Biochemist: The target is a thioredoxin from Spirochaetota: MIQKLNAEQCGQAMKDGEFDAAIRNAAARVAIILTQSWCPQWPMMRSWLEKGAQEAGAEVFFVEYDREAFFEPFMAFKEDTLGNRNVPYVRYYRDGSLVAQSNYLAKDGFVKNFSR

The starting design is an 86-residue minibinder: QNDAELLKEIMEEMKKVPIENFERLYKKRKNTKDFEEFLEEYEEIMEEFIELYEEVKEKGGFEEVAMKLFDKMHRVYDKFMRKYRR

The two are predicted to dock like this:
Amino acid sequence: MIQKLNAEQCGQAMKDGEFDAAIRNAAARVAIILTQSWCPQWPMMRSWLEKGAQEAGAEVFFVEYDREAFFEPFMAFKEDTLGNRNVPYVRYYRDGSLVAQSNYLAKDGFVKNFSR
Amino acid sequence: QNDAELLKEIMEEMKKVPIENFERLYKKRKNTKDFEEFLEEYEEIMEEFIELYEEVKEKGGFEEVAMKLFDKMHRVYDKFMRKYRR
Repeated sequence: MIQKLNAEQCGQAMKDGEFDAAIRNAAARVAIILTQSWCPQWPMMRSWLEKGAQEAGAEVFFVEYDREAFFEPFMAFKEDTLGNRNVPYVRYYRDGSLVAQSNYLAKDGFVKNFSR
Repeated sequence: QNDAELLKEIMEEMKKVPIENFERLYKKRKNTKDFEEFLEEYEEIMEEFIELYEEVKEKGGFEEVAMKLFDKMHRVYDKFMRKYRR
């Protein structure tokens, strides 16, 4: 299942420096995608993301943070705390623990990142 | 043709959204100079890629061109975002 992160979830992540355990443990495998609406790799990723999530057995959360009221502080959080300045940015969790990070990858790379 | 039309739509979005975002940000700081500099660099990249539309129409390769354009645009975006956040 692919779900949009809401403002409360993003606000908590900024406060604590990491997404909440409820999100990271929504399934055995979870991907969190931080992106902006103008990024062409994001629609390319979305074209296969449902199938990739099914193949990985993963739940997927996303935010197009440039569309949100919290754009500036969330961008600072992503760049300064999470350390990634590009989009899309994908965080891969297994059993609540971060196991990989990437920017754009095709479906097979996305699925493989859960096995790191 | 479909690839060329899709590239055109992507180029329009890559131009429009960051310009609107920086316009809002730099308006808050009343920093017209940095916004104008951003616009100049950003529009030069768009002009550089205008002829690639015809190449995509003939050869395909929409995704490669879009990613190349994005890399250049994102470089300028990141440069000016760093200046804004200082």

Where do they meet?

Structural biologist: Binder helices 1 and 3 flank the target's W38 and P40. They also reach a target helix carrying F71, E72, M75 and E79. Everything said here about structure and binding comes from computed predictions, with nothing measured.

Biochemist: Take M14S with R86Q. Binder M14 rests on target W38 and P40, while R86 has no lasting contact. What happens?

Structural biologist: Predicted binding is about the same, so neither edit is kept. S14 hydrogen-bonds to the backbone of target W38, and binder I10 and M73 pick up target P43 and P40 respectively. These gains may offset the lost methionine packing.

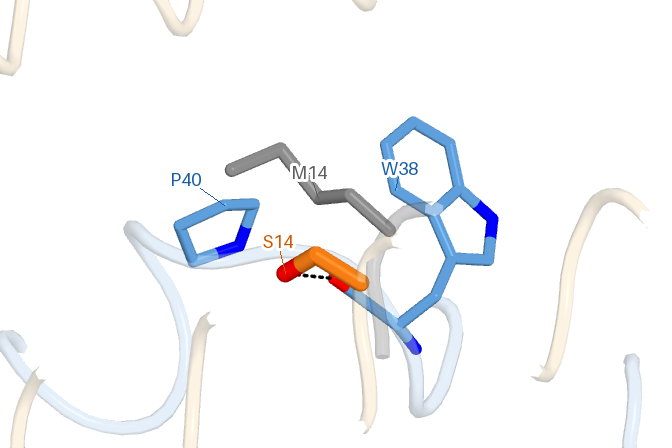
M14S beside target W38 and P40, with the old side chain gray, the new one orange and target residues blue. Each close-up shows one of several predicted models, with close polar atoms joined by dashes; some don't hold up in repeat predictions, and the text doesn't count them.

Biochemist: What about L6F, P18L and Y77S? Binder L6 is off the interface, P18 lies against target W38, and Y77 touches W38 while hydrogen-bonding to target Q36.

Structural biologist: This variant is predicted to bind far more weakly, and cannot be placed reliably on the target. Losing the tyrosine's ring and reach is a plausible cause, but three edits came together.

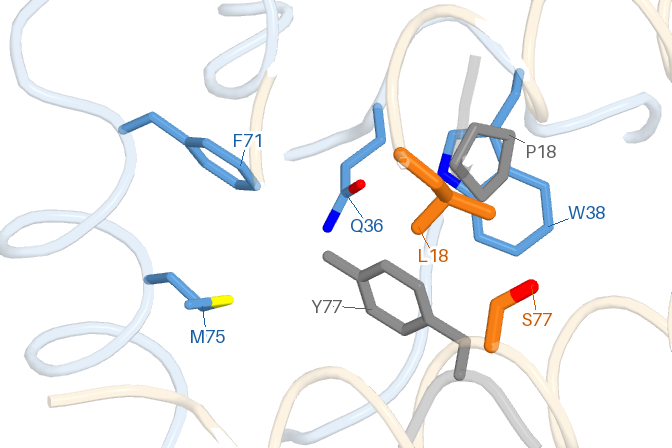
Y77S and P18L laid onto the earlier design's pose, with target Q36, W38, F71 and M75.

Biochemist: And E63L with R85Y? Binder E63 touches target M44. Binder R85 touches target A76 and forms salt bridges with E79 and D80, though it lies near the target's own R85.

Structural biologist: The prediction is much weaker binding. L63 still touches target M44, and Y85 lies on target E72 and A76, hydrogen-bonding to the E72 backbone. The salt bridges are gone, so a neutral ring may suit this acidic patch poorly, although E63L could contribute.

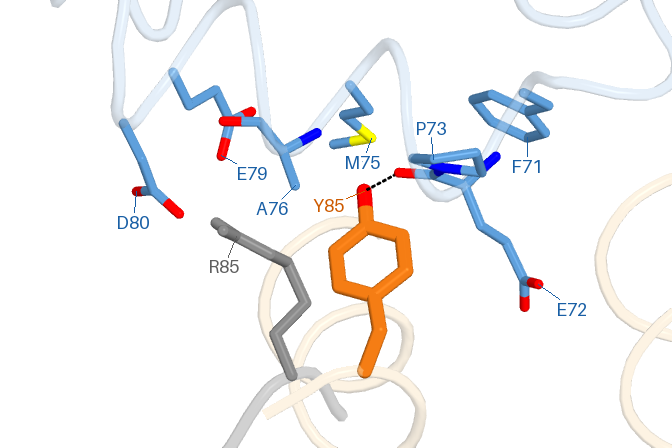
R85Y near target F71, E72, M75, A76, E79 and D80.

Biochemist: Suppose L6F and M14S come with V17A, where the binder's valine leans on target W38.

Structural biologist: That is predicted to bind much more weakly, with no dependable pose. Shrinking two side chains beside the tryptophan might cost too much packing. L6F is also a suspect, since both variants carrying it lose their pose.

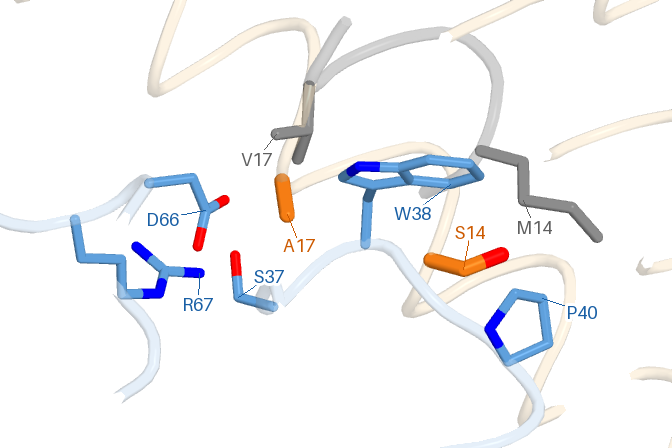
V17A and M14S near target S37, W38 and P40.

Biochemist: How about V17A, P18L and N21L? Binder V17 and P18 touch target W38, and N21 touches target F71.

Structural biologist: Together they are predicted to bind more tightly, making this the best design so far. A17 and L18 still meet target W38, and L21 meets F71. Binder R24 gains a hydrogen bond to the backbone of target D66, and binder H74 one to target Q41, while a few packing contacts elsewhere lapse. Leucine suits aromatic neighbors, and replacing proline may steady the helix, but the credit belongs to the set.

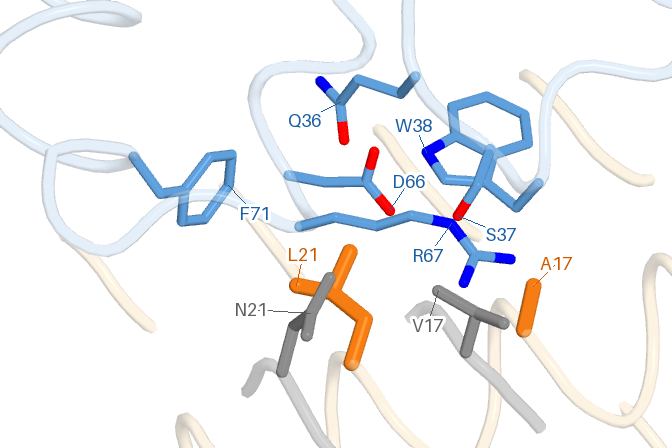
V17A and N21L near target W38, D66 and F71.

Biochemist: On that design, consider M14S, K28W and Y77I. Binder M14 covers target W38, C39 and P40, K28 pairs with target E72, and Y77 holds target Q36 and W38.

Structural biologist: Binding is predicted to be far weaker, and the binder shifts. S14 bonds to the backbone of target W38, but W28 finds no stable partner and I77 keeps only W38. Binder H74 also loses its hydrogen bonds to target Q41 and N86. Giving up so many polar links probably matters.

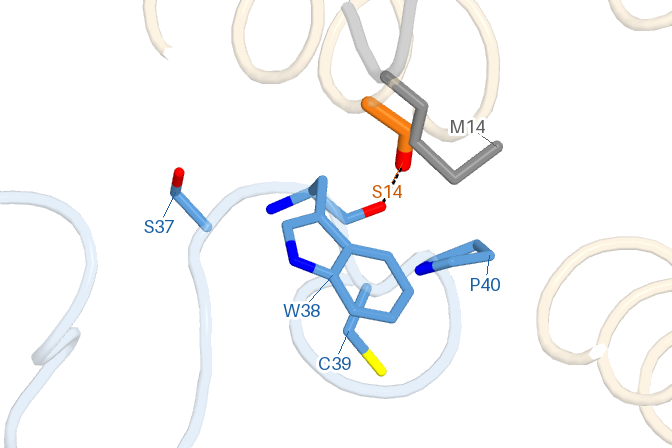
M14S beside target S37, W38, C39 and P40.

Biochemist: What of M73F, Y77H and R85M? Binder M73 touches target W38, and Y77 has its usual partners. Binder R85 now lies on target M75 and pairs with E79.

Structural biologist: The variant is predicted to bind far more weakly, and its placement is uncertain. Histidine is shorter than tyrosine, methionine cannot form a salt bridge, and phenylalanine might crowd the tryptophan. Any of these could be responsible.

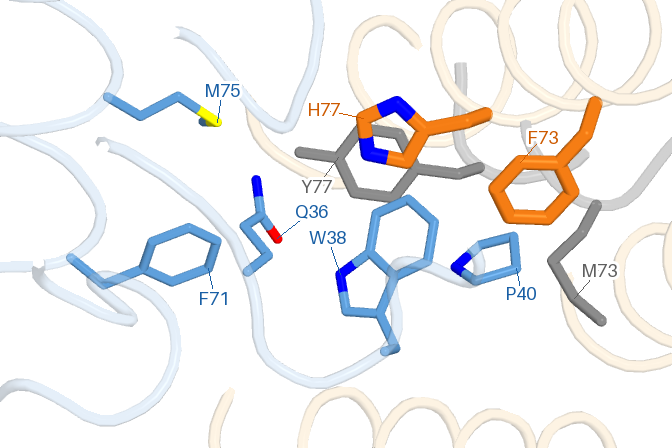
Y77H and M73F near target Q36, W38 and P40.

Biochemist: And E47K alone? That glutamate sits on binder helix 2, with no regular target contact.

Structural biologist: It is predicted to bind more tightly and becomes the best design so far. K47 makes no contact either, and binder M73 stops touching target W38. The contacts don't explain the gain. Reversing the charge might act through the binder's own fold or its overall electrostatics.

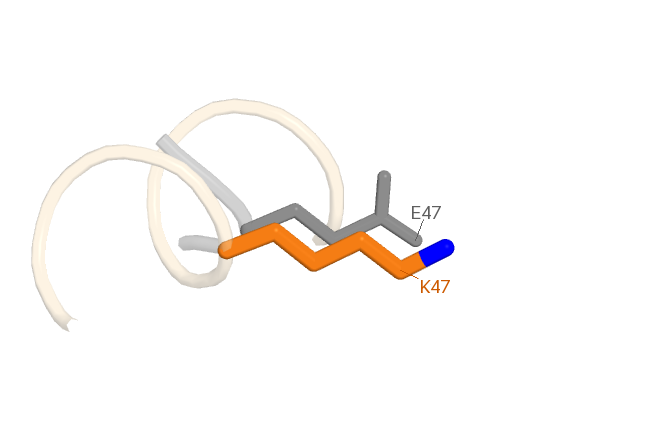
E47K, with no target residue close enough to be drawn.

Biochemist: Consider L21R, F70L and Y84H. Binder L21 touches target D66 and F71, F70 covers target P40, Q41 and M44, and Y84 lies against target E72 and hydrogen-bonds to it.

Structural biologist: Much weaker binding is predicted, without a trustworthy pose. A charge replaces a leucine next to an aromatic ring, and two large side chains shrink. Each could hurt, and their effects can't be separated.

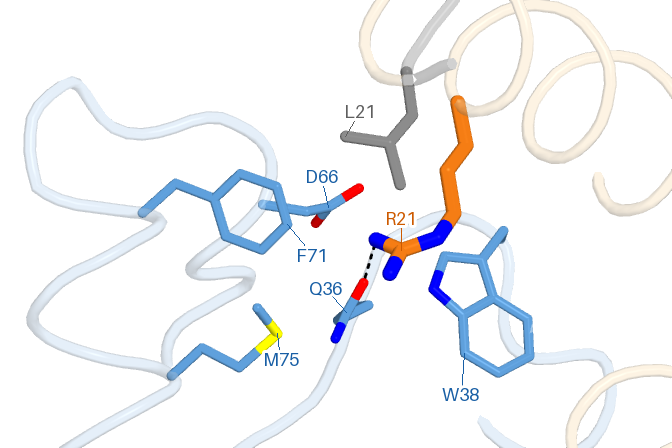
L21R near target W38, D66, F71 and M75.

Biochemist: What about M14S with Y77S? Binder M14 now spans target W38, C39, P40 and P43, and Y77 still holds target Q36 and W38.

Structural biologist: The pair is predicted to bind far more weakly. S14 touches only target P40, and S77 only W38. The link from binder H74 to target Q41 goes too, as does the salt bridge from binder K28 to target E72. Two serines may leave the tryptophan poorly enclosed.

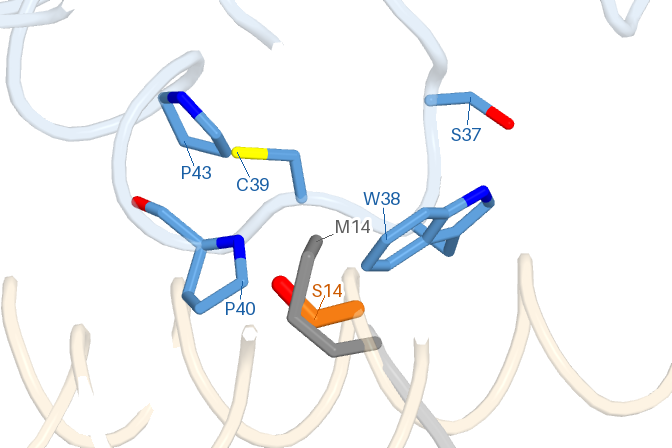
M14S near target W38, C39, P40 and P43.

Biochemist: And M14S, F62L and Y77N? Binder M14 and Y77 start from those same contacts, and F62 has no consistent partner.

Structural biologist: Predicted binding is again much weaker. S14 bonds to the backbone of target W38, and L62 stays off the interface. N77 touches W38 but misses target Q36, which suggests that polarity cannot replace the tyrosine's length, though the other edits may play a part.

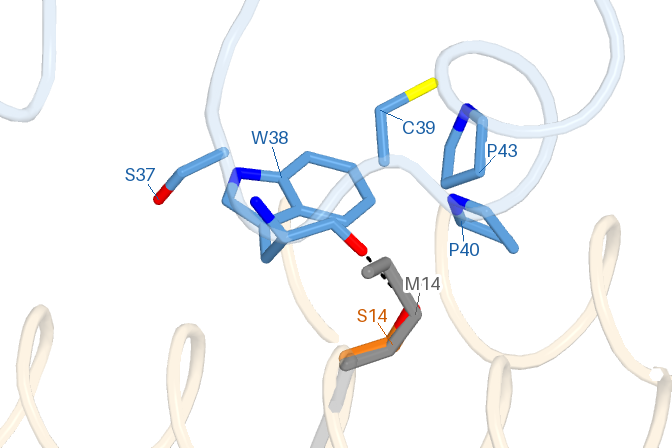
M14S alongside target S37, W38, C39, P40 and P43.

Biochemist: How does M14S fare with E63D? Binder M14 covers the same stretch, and E63 no longer touches the target.

Structural biologist: This variant is predicted to bind more tightly, and it is now the best design so far. S14 hydrogen-bonds to the backbone of target W38, D63 makes no contact, and binder F62 settles against target M44. Serine may let the helix sit closer, but neither edit appears alone. Given its mixed history, S14 seems to depend on the residues around it.

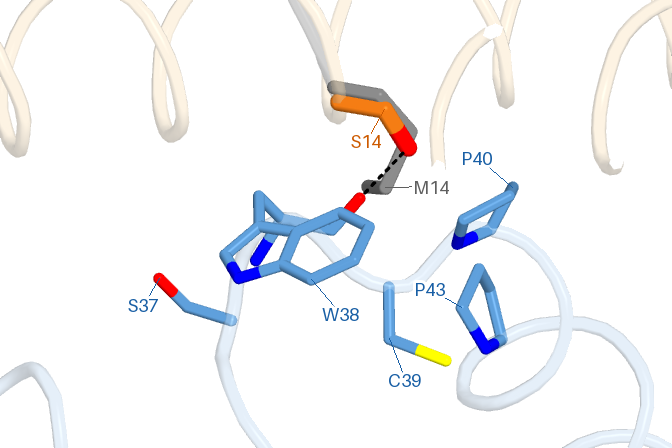
M14S with target residues S37 to P40 and P43.

Biochemist: What does Y77S do by itself? The binder's tyrosine still lies on target Q36 and W38 and hydrogen-bonds to Q36.

Structural biologist: That single edit is predicted to make binding far weaker. S77 keeps a contact with target W38 but loses Q36. The hydrogen bonds from binder H74 to target Q41 and from binder Y84 to target E72 also vanish. The tyrosine probably braces helix 3 across the site, which fits the large loss in every variant that replaces it.

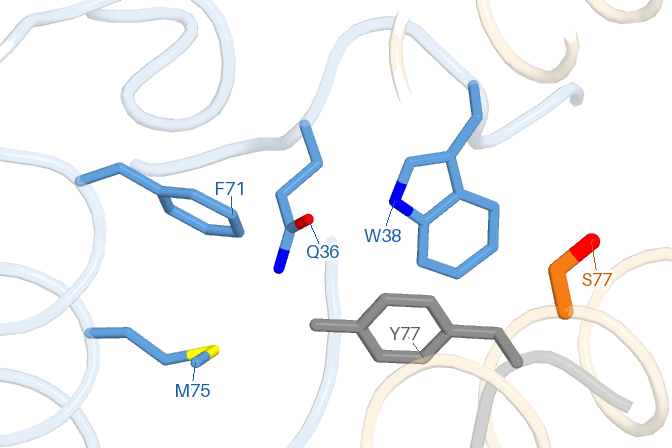
Y77S near target Q36, W38, F71 and M75.

Biochemist: And R85K? The binder's arginine touches target M75 and pairs with E79, close to the like charge of target R85.

Structural biologist: Predicted binding barely changes, so the arginine stays. K85 keeps both partners and no longer sits near the target's arginine. Either long, positive side chain appears to serve, whereas both variants with a neutral residue here fared badly, albeit alongside other edits.

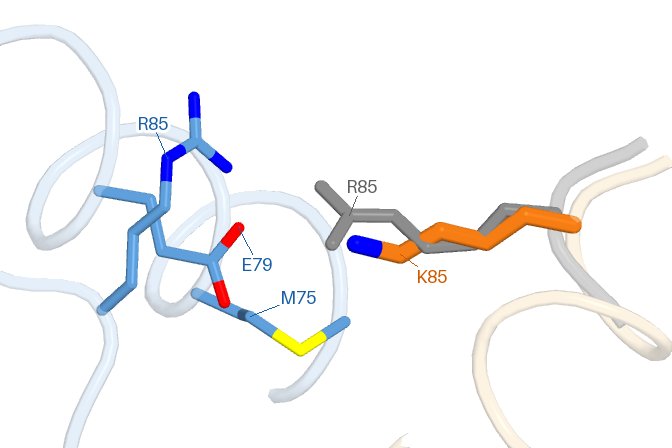
R85K with target M75, E79 and R85.

Biochemist: What about N2T, at the start of binder helix 1, where the asparagine has no target partner?

Structural biologist: It is predicted to bind about as tightly, and is not kept. T2 is also clear of the target, so a swap between small polar residues probably has little to disturb.

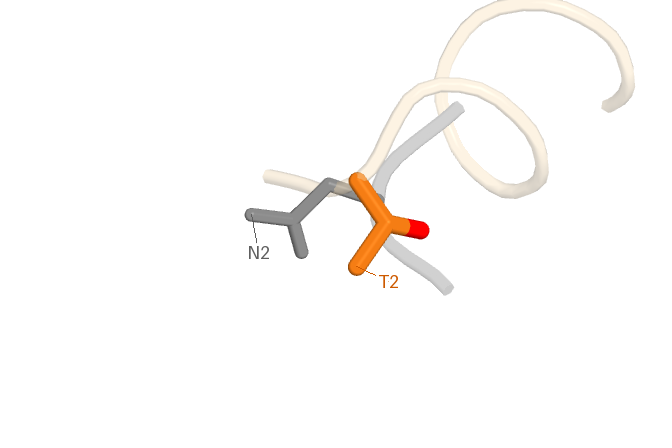
N2T, with no target residue near enough to be shown.

Biochemist: And E12K? That glutamate, also on binder helix 1, makes no lasting target contact.

Structural biologist: The prediction is essentially unchanged, so E12 remains. K12 finds no partner either. Set beside E47K, this suggests that adding positive charge is not enough in itself.

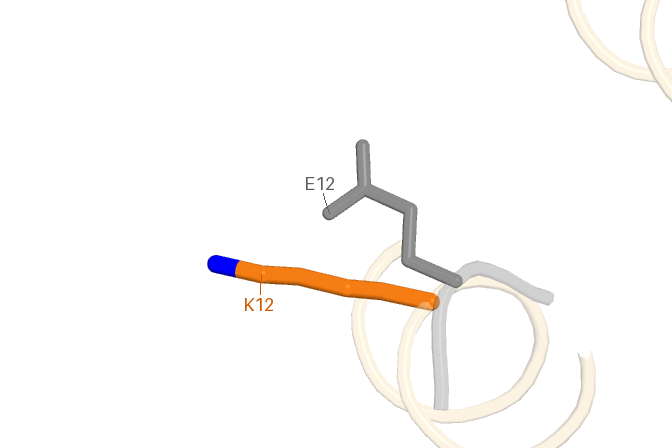
E12K, with no target residue within drawing range.

Biochemist: Which design comes out best overall?

Structural biologist: The one carrying M14S, V17A, P18L, N21L, E47K and E63D: QNDAELLKEIMEESKKALIELFERLYKKRKNTKDFEEFLEEYEEIMKEFIELYEEVKEKGGFDEVAMKLFDKMHRVYDKFMRKYRR

It is predicted to bind far more tightly than the starting design, and its interface is modelled with confidence.

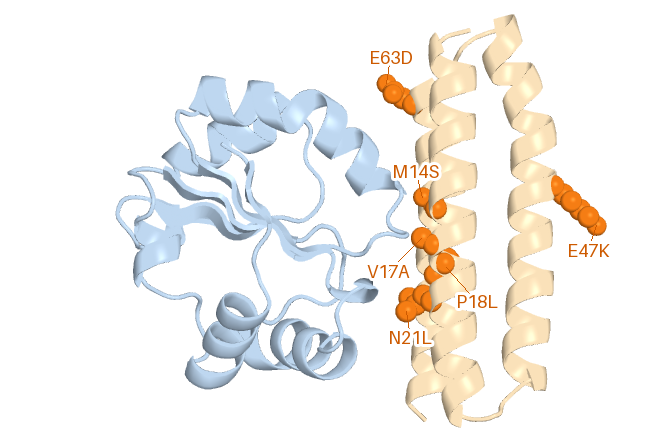
The whole final complex, with the target pale blue, the binder pale orange and the side chains that differ from the start as orange spheres.

Biochemist: So what does this target want from a binder?

Structural biologist: The predictions favor enclosing target W38 from both helices. The clearest need is tyrosine at binder position 77, lying on W38 and hydrogen-bonding to target Q36. Binder H74 adds hydrogen bonds to target Q41 and N86. On helix 1, the favored combination is a small serine at 14 bonding to the W38 backbone, alanine at 17, and leucines at 18 and 21 against target W38 and F71.

Hydrophobic binder residues I10, F62, F70 and M73 cover the target surface from P40 to M44. Around the edge, binder K28 and Y84 engage target E72, binder E13 pairs with target R46, and arginine or lysine at binder 85 pairs with target E79. Most of these contacts are not tested singly. Lysine at binder 47 is favored for reasons that remain unclear.

Above all, the predictions argue against replacing binder Y77. With less certainty, because those edits come in groups, they also disfavor removing the positive charge at binder 28 or 85, putting phenylalanine at 6 or arginine at 21, and shrinking F70 or Y84.